Designing a nanobody against a CHC2-type zinc finger protein

A phenylalanine sits in a loop between strands of the target, a zinc finger CHC2-type domain-containing protein from the Chryseobacterium group. Together with a nearby tyrosine and tryptophan, it gives the site an aromatic character. The binder is a nanobody of 112 residues. All structures and outcomes here are computed, and none has been tested by experiment.

Target sequence: MNCIQFNSISLEEVLLSLGHLPTKQNEKEAWYLNPFANESQASFKINKSLNKWYLFSEGIGGNNTDFMKKYLNASVNEVLFWAEDQNFSSFQNQKFSNNKLENLSKTMRSLK

Starting nanobody: EVQLVESGGGLVQAGGSLRLSCVASGITLEGEVLAWYRQPPGNERDWVATIDEDLLVYADSVKGRFTVSRDNAKNTLYLQMNSLEPEDTATYYCWDAWNNIWGQGTLVTVSS

Co-folded model of the target and the binder:
């Protein structure tokens, strides 16, 4: 899996895999309690169509890779290894019958 | 073309006040996540405040002194700066988080 593939996975699915659920949402946006720290007010917002997030309490935002780098305190490569191991349904639906991409995915899973 | 243009910077004595404006063209600010940042001379950009329709959050260093507001009819974001200190000397930028668009900045110099 590469950054383009990971950043196309629904950020809602990524957050759910980590045990985070929205406090409110609509068709366009969802609010979460800060997934990086304990806060009593929801200060983390996602834009569903852009698949981007913003954390109001720190003035930062980004894509799925940026989120997981901060969440895991990890490098891009470490994030991509983690993501490959998660079996995201969005990623599985985006996979092709292309043997090259499928073989890469199997190799990354075997490195766990 | 999408543009954010800041204005209202200048030289002010410590304890004084300034109001900055950020006028948007090519986009409607309503529905966006908008922020003010500042870059002190020789330093990295620091987050100042963030606003959308639901939430307004300030950095601790400016709470009680700075006020952010928005005029959707004028497509303009404001930063009211009161009780200015020499440490507030910086180039101030507005930012649209969803579109990742920065203004050119406006210089604020606070003399002691």
């Amino acid at each position: 899996m590469n950054c383009i593939q990971f950043n196309s996975i629904s950020l809602e699915e990524v957050l759910l895999s980590l045990g985070h659920l929205p406090t409110k949402q609509n068709e366009k946006e969802a609010w979460y309690l800060n997934p990086f720290a304990n806060e009593s007010q929801a200060s983390f917002k996602i834009n569903k169509s852009l698949n981007k997030w913003y954390l109001f309490s720190e003035g930062i935002g980004g894509n799925n890779t940026d989120f997981m780098k901060k969440y895991l305190n990890a490098s891009v490569n470490e994030v991509l290894f983690w993501a490959e191991d998660q079996n995201f349904s969005s990623f599985q639906n985006q996979k092709f019958s292309n043997n090259k991409l499928e073989n890469l995915s199997k190799t990354m899973r075997s490195l766990k | 073309e999408v543009q954010l243009v800041e204005s209202g910077g200048g030289l002010v004595q410590a304890g004084g006040s300034l109001r900055l404006s950020c006028v948007a063209s090519g986009i409607t600010l309503e529905g966006e996540v908008l922020a003010w940042y500042r870059q002190p001379p020789g330093n990295e950009r620091d987050w100042v405040a963030t606003i959308d329709e639901d939430l307004l959050v300030y950095a601790d260093s400016v709470k009680g002194r700075f006020t952010v507001s928005r005029d959707n009819a004028k497509n303009t974001l404001y930063l009211q700066m009161n009780s200015l200190e020499p440490e507030d000397t910086a180039t101030y930028y507005c930012w649209d988080a969803w579109n990742n668009i920065w203004g050119q900045g406006t210089l604020v110099t606070v003399s002691s």

Residues are numbered sequentially along each chain, without a standard antibody scheme. The target's phenylalanine is Phe56, and its aromatic neighbors are Tyr54 and Trp31.

In the starting model, the binder's CDR1 and CDR2 loops meet these rings, while its CDR3 lies against Tyr54 and a neighboring patch that runs from target Lys45 to Trp53. The framework takes part too: binder Trp47 rests on the target's Phe56 to Gly59, and binder Tyr37 hydrogen-bonds to the backbone of that glycine.

Each candidate carries one swap and is compared with the template, meaning the best design so far. The starting nanobody is the first template.

Problem: Would T28S, in CDR1, make the binder better?

Solution: Probably not; predicted binding looks unchanged. Neither the binder's Thr28 nor the serine replacing it keeps a steady contact with the target. The swap removes a methyl group and retains a hydroxyl, a mild change that the interface apparently does not feel. The template stays as it is.

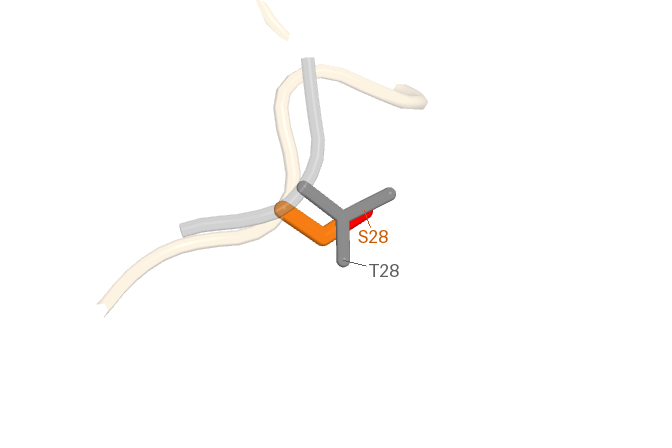
T28S is shown with the old side chain in gray and the new one in orange; target residues are blue in the close-ups, though none is near enough to appear here. Here and below, any dashes link polar atoms that lie close in one sampled model; only those that persist from model to model count as bonds in the text.

Problem: Is the E53D variant, altered in CDR2, worse at binding than the template?

Solution: No, it is predicted to be far better. Binder Glu53 has no lasting contact with the target, and neither does Asp53, which carries the same negative charge on a shorter side chain. Next door, binder Asp52 stops resting against target Trp31. These contacts do not explain so large a gain. The shorter residue may favor a slightly different shape of CDR2, but that is a guess. E53D is carried forward in the new template.

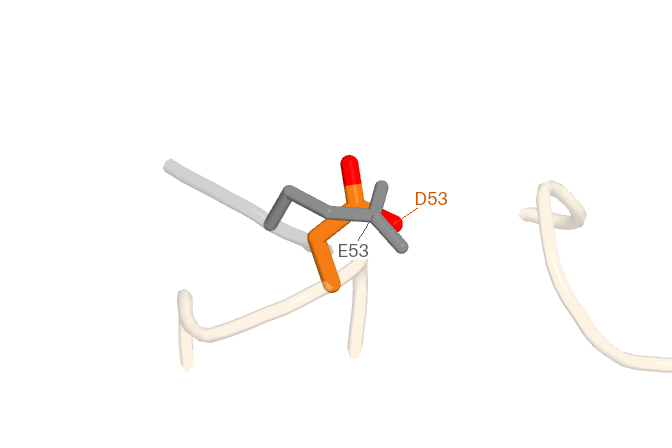
E53D is shown with no target residue close enough to be drawn.

Problem: What does T50A, in CDR2, do to the interaction with the target?

Solution: It greatly loosens the predicted interaction. Binder Thr50 does two jobs, hydrogen-bonding to target Tyr54 and fitting against the rings of Tyr54 and Phe56. With alanine there, the nanobody can no longer be placed on the target with confidence. Alanine lacks both the hydroxyl and the branching methyl, so the loss may be polar, a matter of fit, or both. The template keeps Thr50.

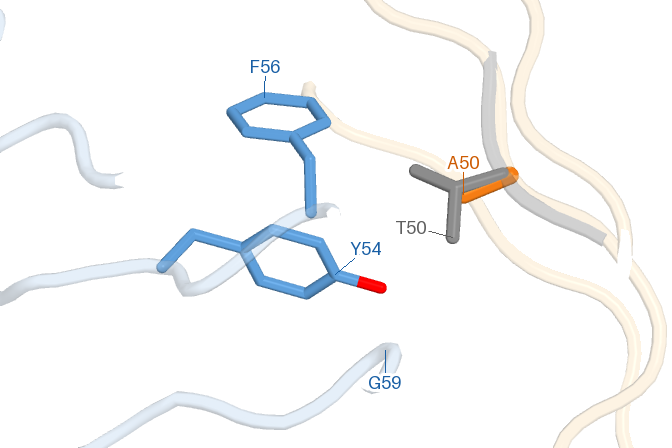
T50A is laid onto the earlier design's pose, with target Tyr54, Phe56 and Gly59.

Problem: If the L55G variant were made, would this CDR2 swap cost it grip on the target?

Solution: Yes, its grip is expected to loosen sharply. Binder Leu55 lies against both Trp31 and Phe56 of the target, a natural place for a greasy side chain. The glycine variant has no reliable bound arrangement. Glycine removes that whole nonpolar surface and also makes the backbone more flexible, and either effect could contribute. The swap is dropped.

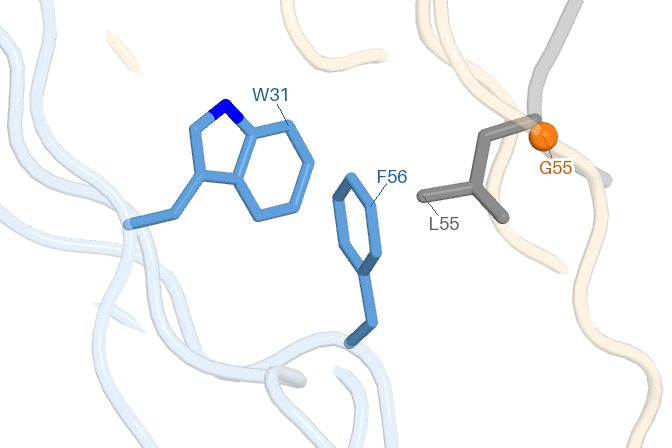
L55G is shown beside target Trp31 and Phe56.

Problem: Would V33Y, in CDR1, make the binder better?

Solution: Probably not; predicted binding looks far worse. Binder Val33 nestles against target Tyr54 and Phe56, and with tyrosine in its place the position of the nanobody becomes uncertain. Adding a ring to an aromatic patch can be favorable, but only if there is room. A space that suits valine is probably too tight for tyrosine. Val33 stays in the template.

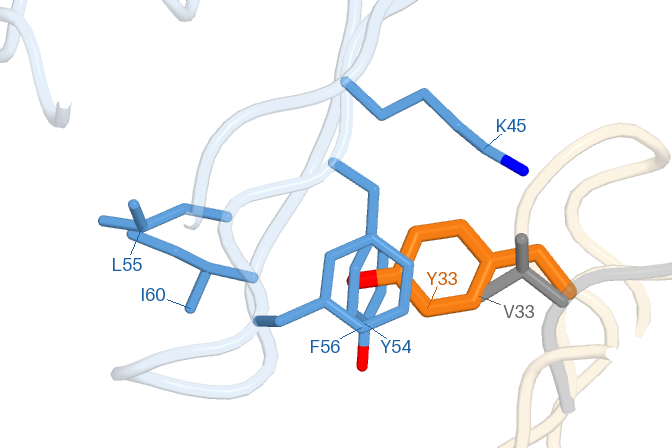
V33Y is superimposed on the earlier design's pose, with target Lys45, Tyr54, Leu55, Phe56 and Ile60.

Problem: Is the L55S variant, altered in CDR2, worse at binding than the template?

Solution: Yes, far worse by prediction. Where binder Leu55 sits firmly against target Trp31 and Phe56, serine only grazes them. The framework's Trp47 picks up contact with Phe56, but evidently this does not compensate. Serine leaves the backbone less free than glycine does, yet both do badly, which points to the missing nonpolar bulk as the shared cause. The template keeps its leucine.

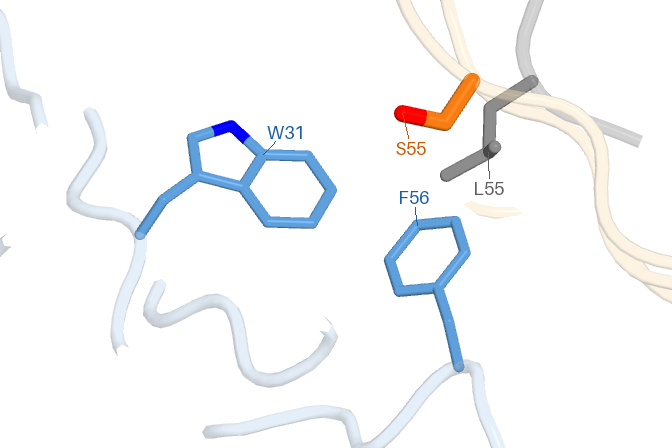
L55S is shown next to target Trp31 and Phe56.

Problem: What does V33A, in CDR1, do to the interaction with the target?

Solution: It loosens the modelled interaction severely. Alanine lacks the two methyl groups with which binder Val33 reaches toward target Tyr54 and Phe56, and no dependable complex emerges. Since the larger tyrosine also does badly, this position seems to need a close match in size, with alanine likely leaving a gap. The template is unchanged.

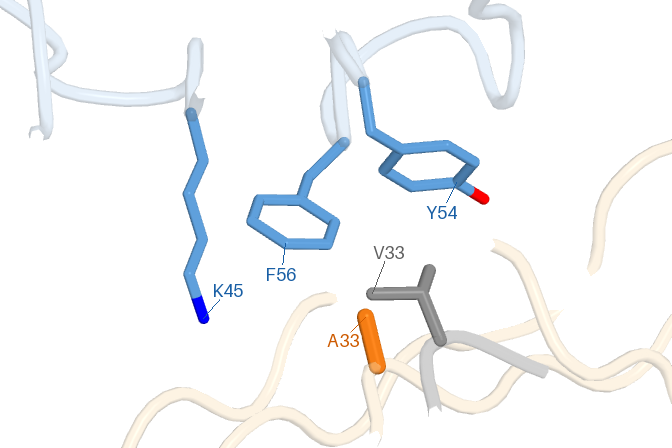
V33A is shown with target Lys45, Tyr54 and Phe56.

Problem: If the V57Y variant were made, would this CDR2 swap cost it grip on the target?

Solution: Yes, its predicted grip loosens a great deal. Binder Val57 is one of several side chains gathered around target Phe56, and that ring is its only partner. With tyrosine, the way the two proteins meet is left in doubt. The long, rigid side chain may crowd Phe56 or the binder residues around it. The swap is not kept.

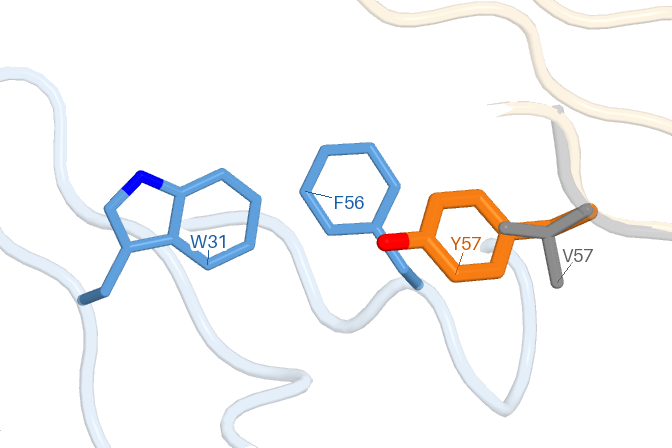
V57Y is laid onto the earlier design's pose, near target Trp31 and Phe56.

Problem: Would V33R, in CDR1, make the binder better?

Solution: Probably not; it looks far worse in the prediction. Valine's snug contact with target Tyr54 and Phe56 gives way to a complex that cannot be modelled with confidence. Arginine can stack on aromatic rings, but it is long and charged, and here it would also lie near the positive charge of target Lys45. Poor fit, as suspected for the other swaps at this position, is probably compounded by charge. The template retains Val33.

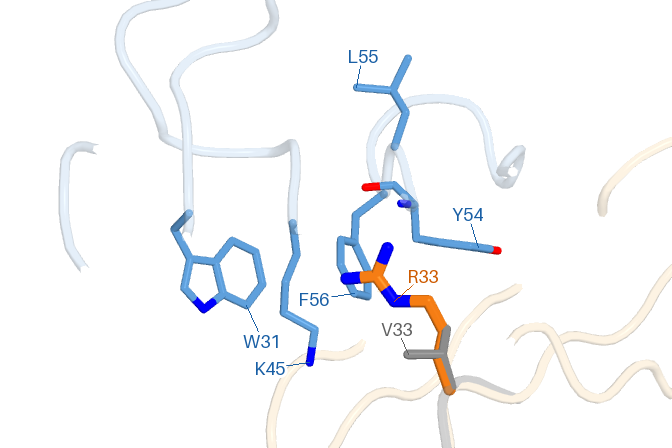
V33R is placed on the earlier design's pose, among target Trp31, Lys45, Tyr54, Leu55 and Phe56.

Problem: Is the D52P variant, altered in CDR2, worse at binding than the template?

Solution: Yes, it is computed to be much worse. Binder Asp52 forms a salt bridge with target Lys45 and also leans on Phe56. The proline variant finds no convincing position on the target. Proline cannot pair with lysine, and its ring restricts the backbone and removes an amide hydrogen. The lost salt bridge is a plausible cause, but this candidate cannot separate it from distortion of the loop. Asp52 remains.

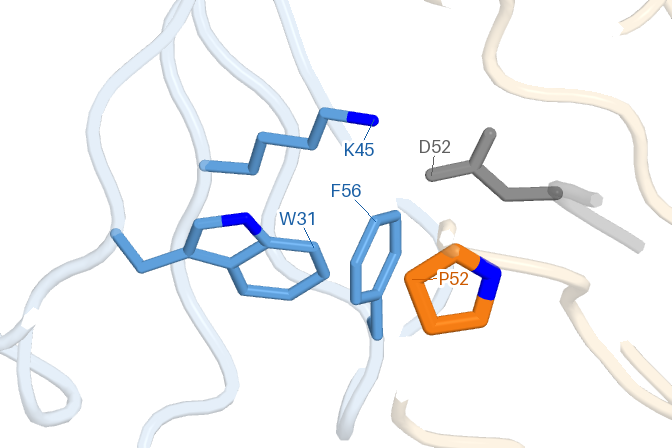
D52P is shown with target Trp31, Lys45 and Phe56.

Problem: What does N100R, in CDR3, do to the interaction with the target?

Solution: It markedly loosens the predicted interaction. Binder Asn100 only brushes target Lys52, yet with arginine the bound arrangement becomes unreliable. So light a contact hardly accounts for the loss. More likely the trouble is what arginine brings: a long, positively charged side chain beside a positively charged lysine. The template keeps Asn100.

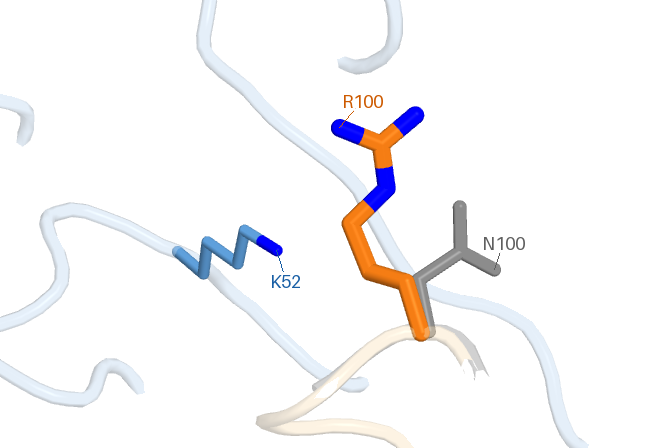
N100R is overlaid on the earlier design's pose, beside target Lys52.

Problem: If the V57S variant were made, would this CDR2 swap cost it grip on the target?

Solution: Yes, a much looser grip is predicted. Serine is smaller and more polar than binder Val57, so it offers little to the ring of target Phe56, and the nanobody's placement is again uncertain. With both a larger and a smaller residue doing badly, valine's compact nonpolar shape appears to matter. The swap is discarded.

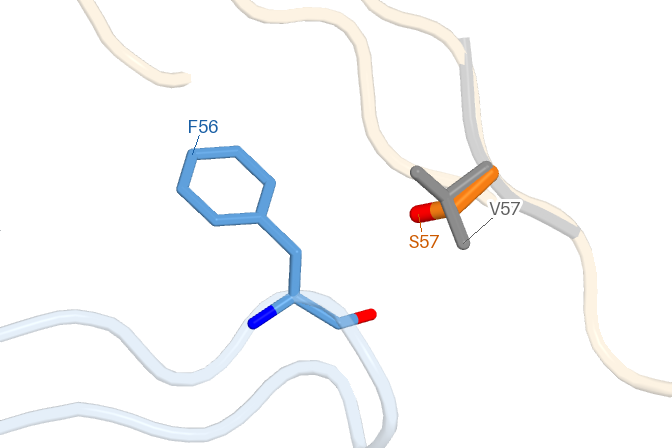
V57S is laid onto the earlier design's pose, with target Phe56.

Problem: Would A97D, in CDR3, make the binder better?

Solution: Probably not; expected binding is far worse. The methyl group of binder Ala97 sits against target Tyr54, and the aspartate variant yields no trustworthy complex. Aspartate is bulkier, and its charge needs water or a polar partner. Pressing it against an aromatic ring probably costs both space and hydration. Ala97 stays in the template.

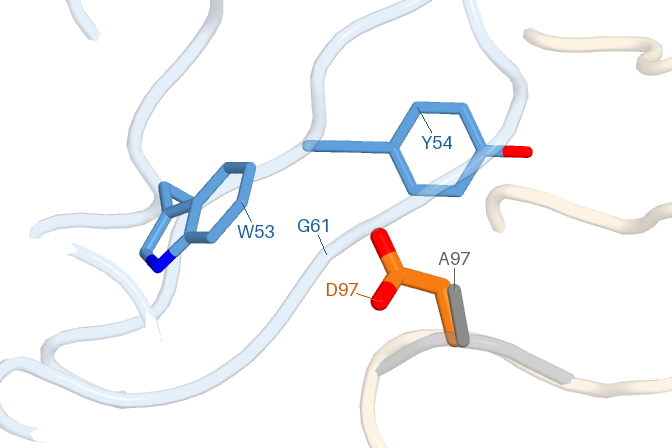
A97D is superimposed on the earlier design's pose, with target Trp53, Tyr54 and Gly61.

Problem: Is the V57F variant, altered in CDR2, worse at binding than the template?

Solution: Yes, the prediction is far worse. Phenylalanine is as nonpolar as one could ask, but when it replaces binder Val57 against target Phe56, no well-defined complex results. This suggests that the hydroxyl is not the main problem in V57Y, since the ring alone does badly too. Shape seems to count here as much as greasiness. The template keeps Val57.

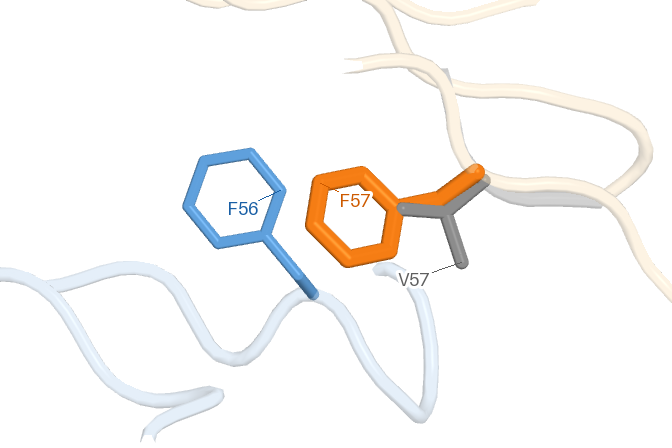
V57F is shown beside target Phe56.

Problem: What does V33T, in CDR1, do to the interaction with the target?

Solution: It loosens the computed interaction drastically. Threonine has nearly the shape of valine, with a hydroxyl in place of one methyl. Even so, the contact of binder Val33 with target Tyr54 and Phe56 is replaced by an uncertain placement. Size alone cannot explain this, so the position probably needs a side chain that is both well fitted and fully nonpolar. The template is unchanged.

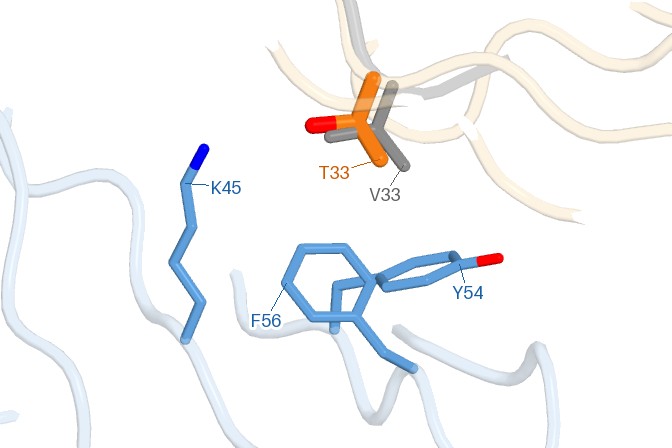
V33T is shown with target Lys45, Tyr54 and Phe56.

Problem: If the N99H variant were made, would this CDR3 swap cost it grip on the target?

Solution: No, its grip is predicted to tighten. Binder Asn99 has no steady partner on the target, whereas histidine just reaches target Leu50, in a loop at the edge of the site. The flat imidazole ring may offer the leucine a little extra surface, although such a faint touch is only a partial explanation. N99H joins E53D in the new template.

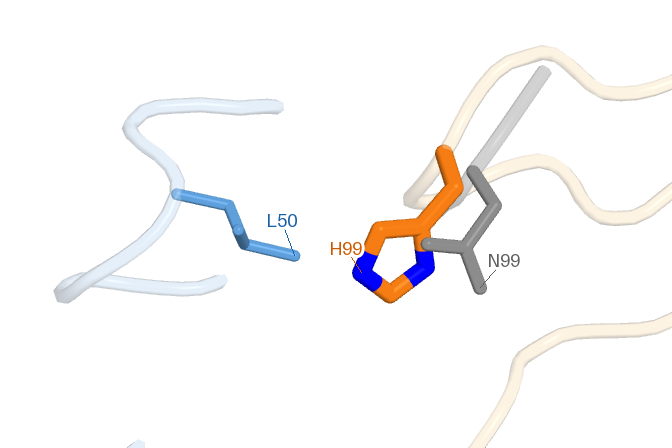
N99H is shown near target Leu50.

Problem: Would W98L, in CDR3, make the binder better?

Solution: Probably not; predicted binding looks far worse. Binder Trp98 spreads across target Lys45, Ile46, Asn47, Leu50, Lys52, Trp53 and Tyr54, and its backbone hydrogen-bonds to Lys52. The leucine variant cannot be positioned with any certainty. Leucine is also nonpolar and retains the same backbone groups, but it probably cannot cover the area that the broad indole does. The template keeps Trp98.

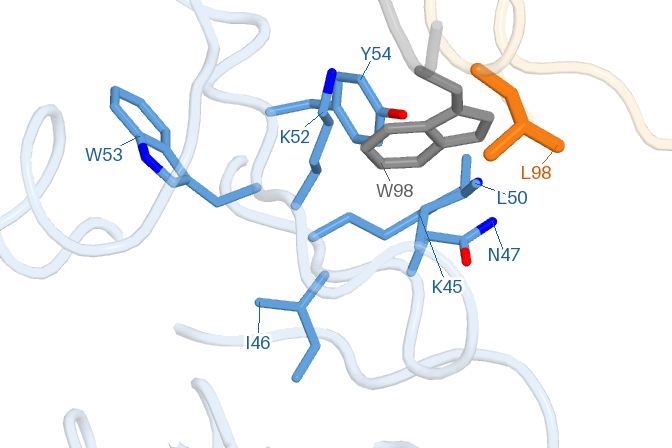
W98L is shown among target Lys45, Ile46, Asn47, Leu50, Lys52, Trp53 and Tyr54.

The best design overall carries E53D and N99H. It is predicted to bind far better than the starting nanobody, and its interface is modelled with confidence.

Final nanobody: EVQLVESGGGLVQAGGSLRLSCVASGITLEGEVLAWYRQPPGNERDWVATIDDDLLVYADSVKGRFTVSRDNAKNTLYLQMNSLEPEDTATYYCWDAWHNIWGQGTLVTVSS

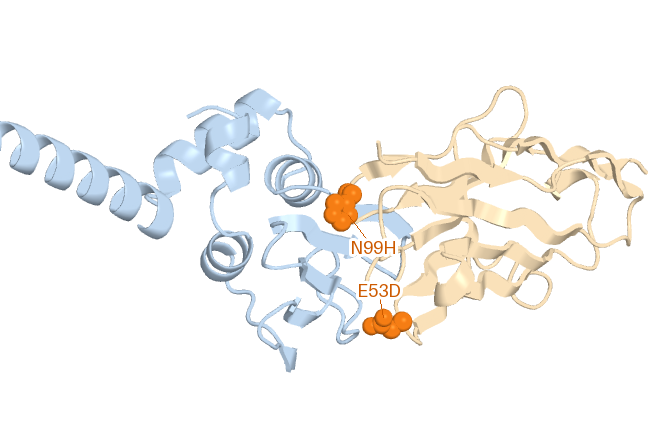
The whole final complex is shown with the target in pale blue, the binder in pale orange, and the side chains changed by E53D and N99H as orange spheres.

What does this target want from a binder? The predictions favor a close-fitting, largely nonpolar surface around its Tyr54, Phe56 and Trp31. On the binder, that means compact valines at 33 and 57, a bulkier leucine at 55, a small alanine at 97, and a threonine at 50 that can both fit against Tyr54 and hydrogen-bond to it. They also favor a broad tryptophan at binder position 98 and an aspartate at 52 facing target Lys45. Binder Tyr37, Trp47 and Trp95 complete the modelled interface, although no candidate tests them.

The predictions argue against rings at binder positions 33 and 57, smaller or more polar residues at 33, 55 and 57, and trimming Thr50 or Trp98. They also disfavor proline at 52, charge at 33 or 97, and arginine at 100, beside target Lys52. Both predicted gains, Asp53 and His99, come at binder positions that barely meet the target or do not meet it at all, so the favored approach is to preserve the central contacts and explore the residues next to them.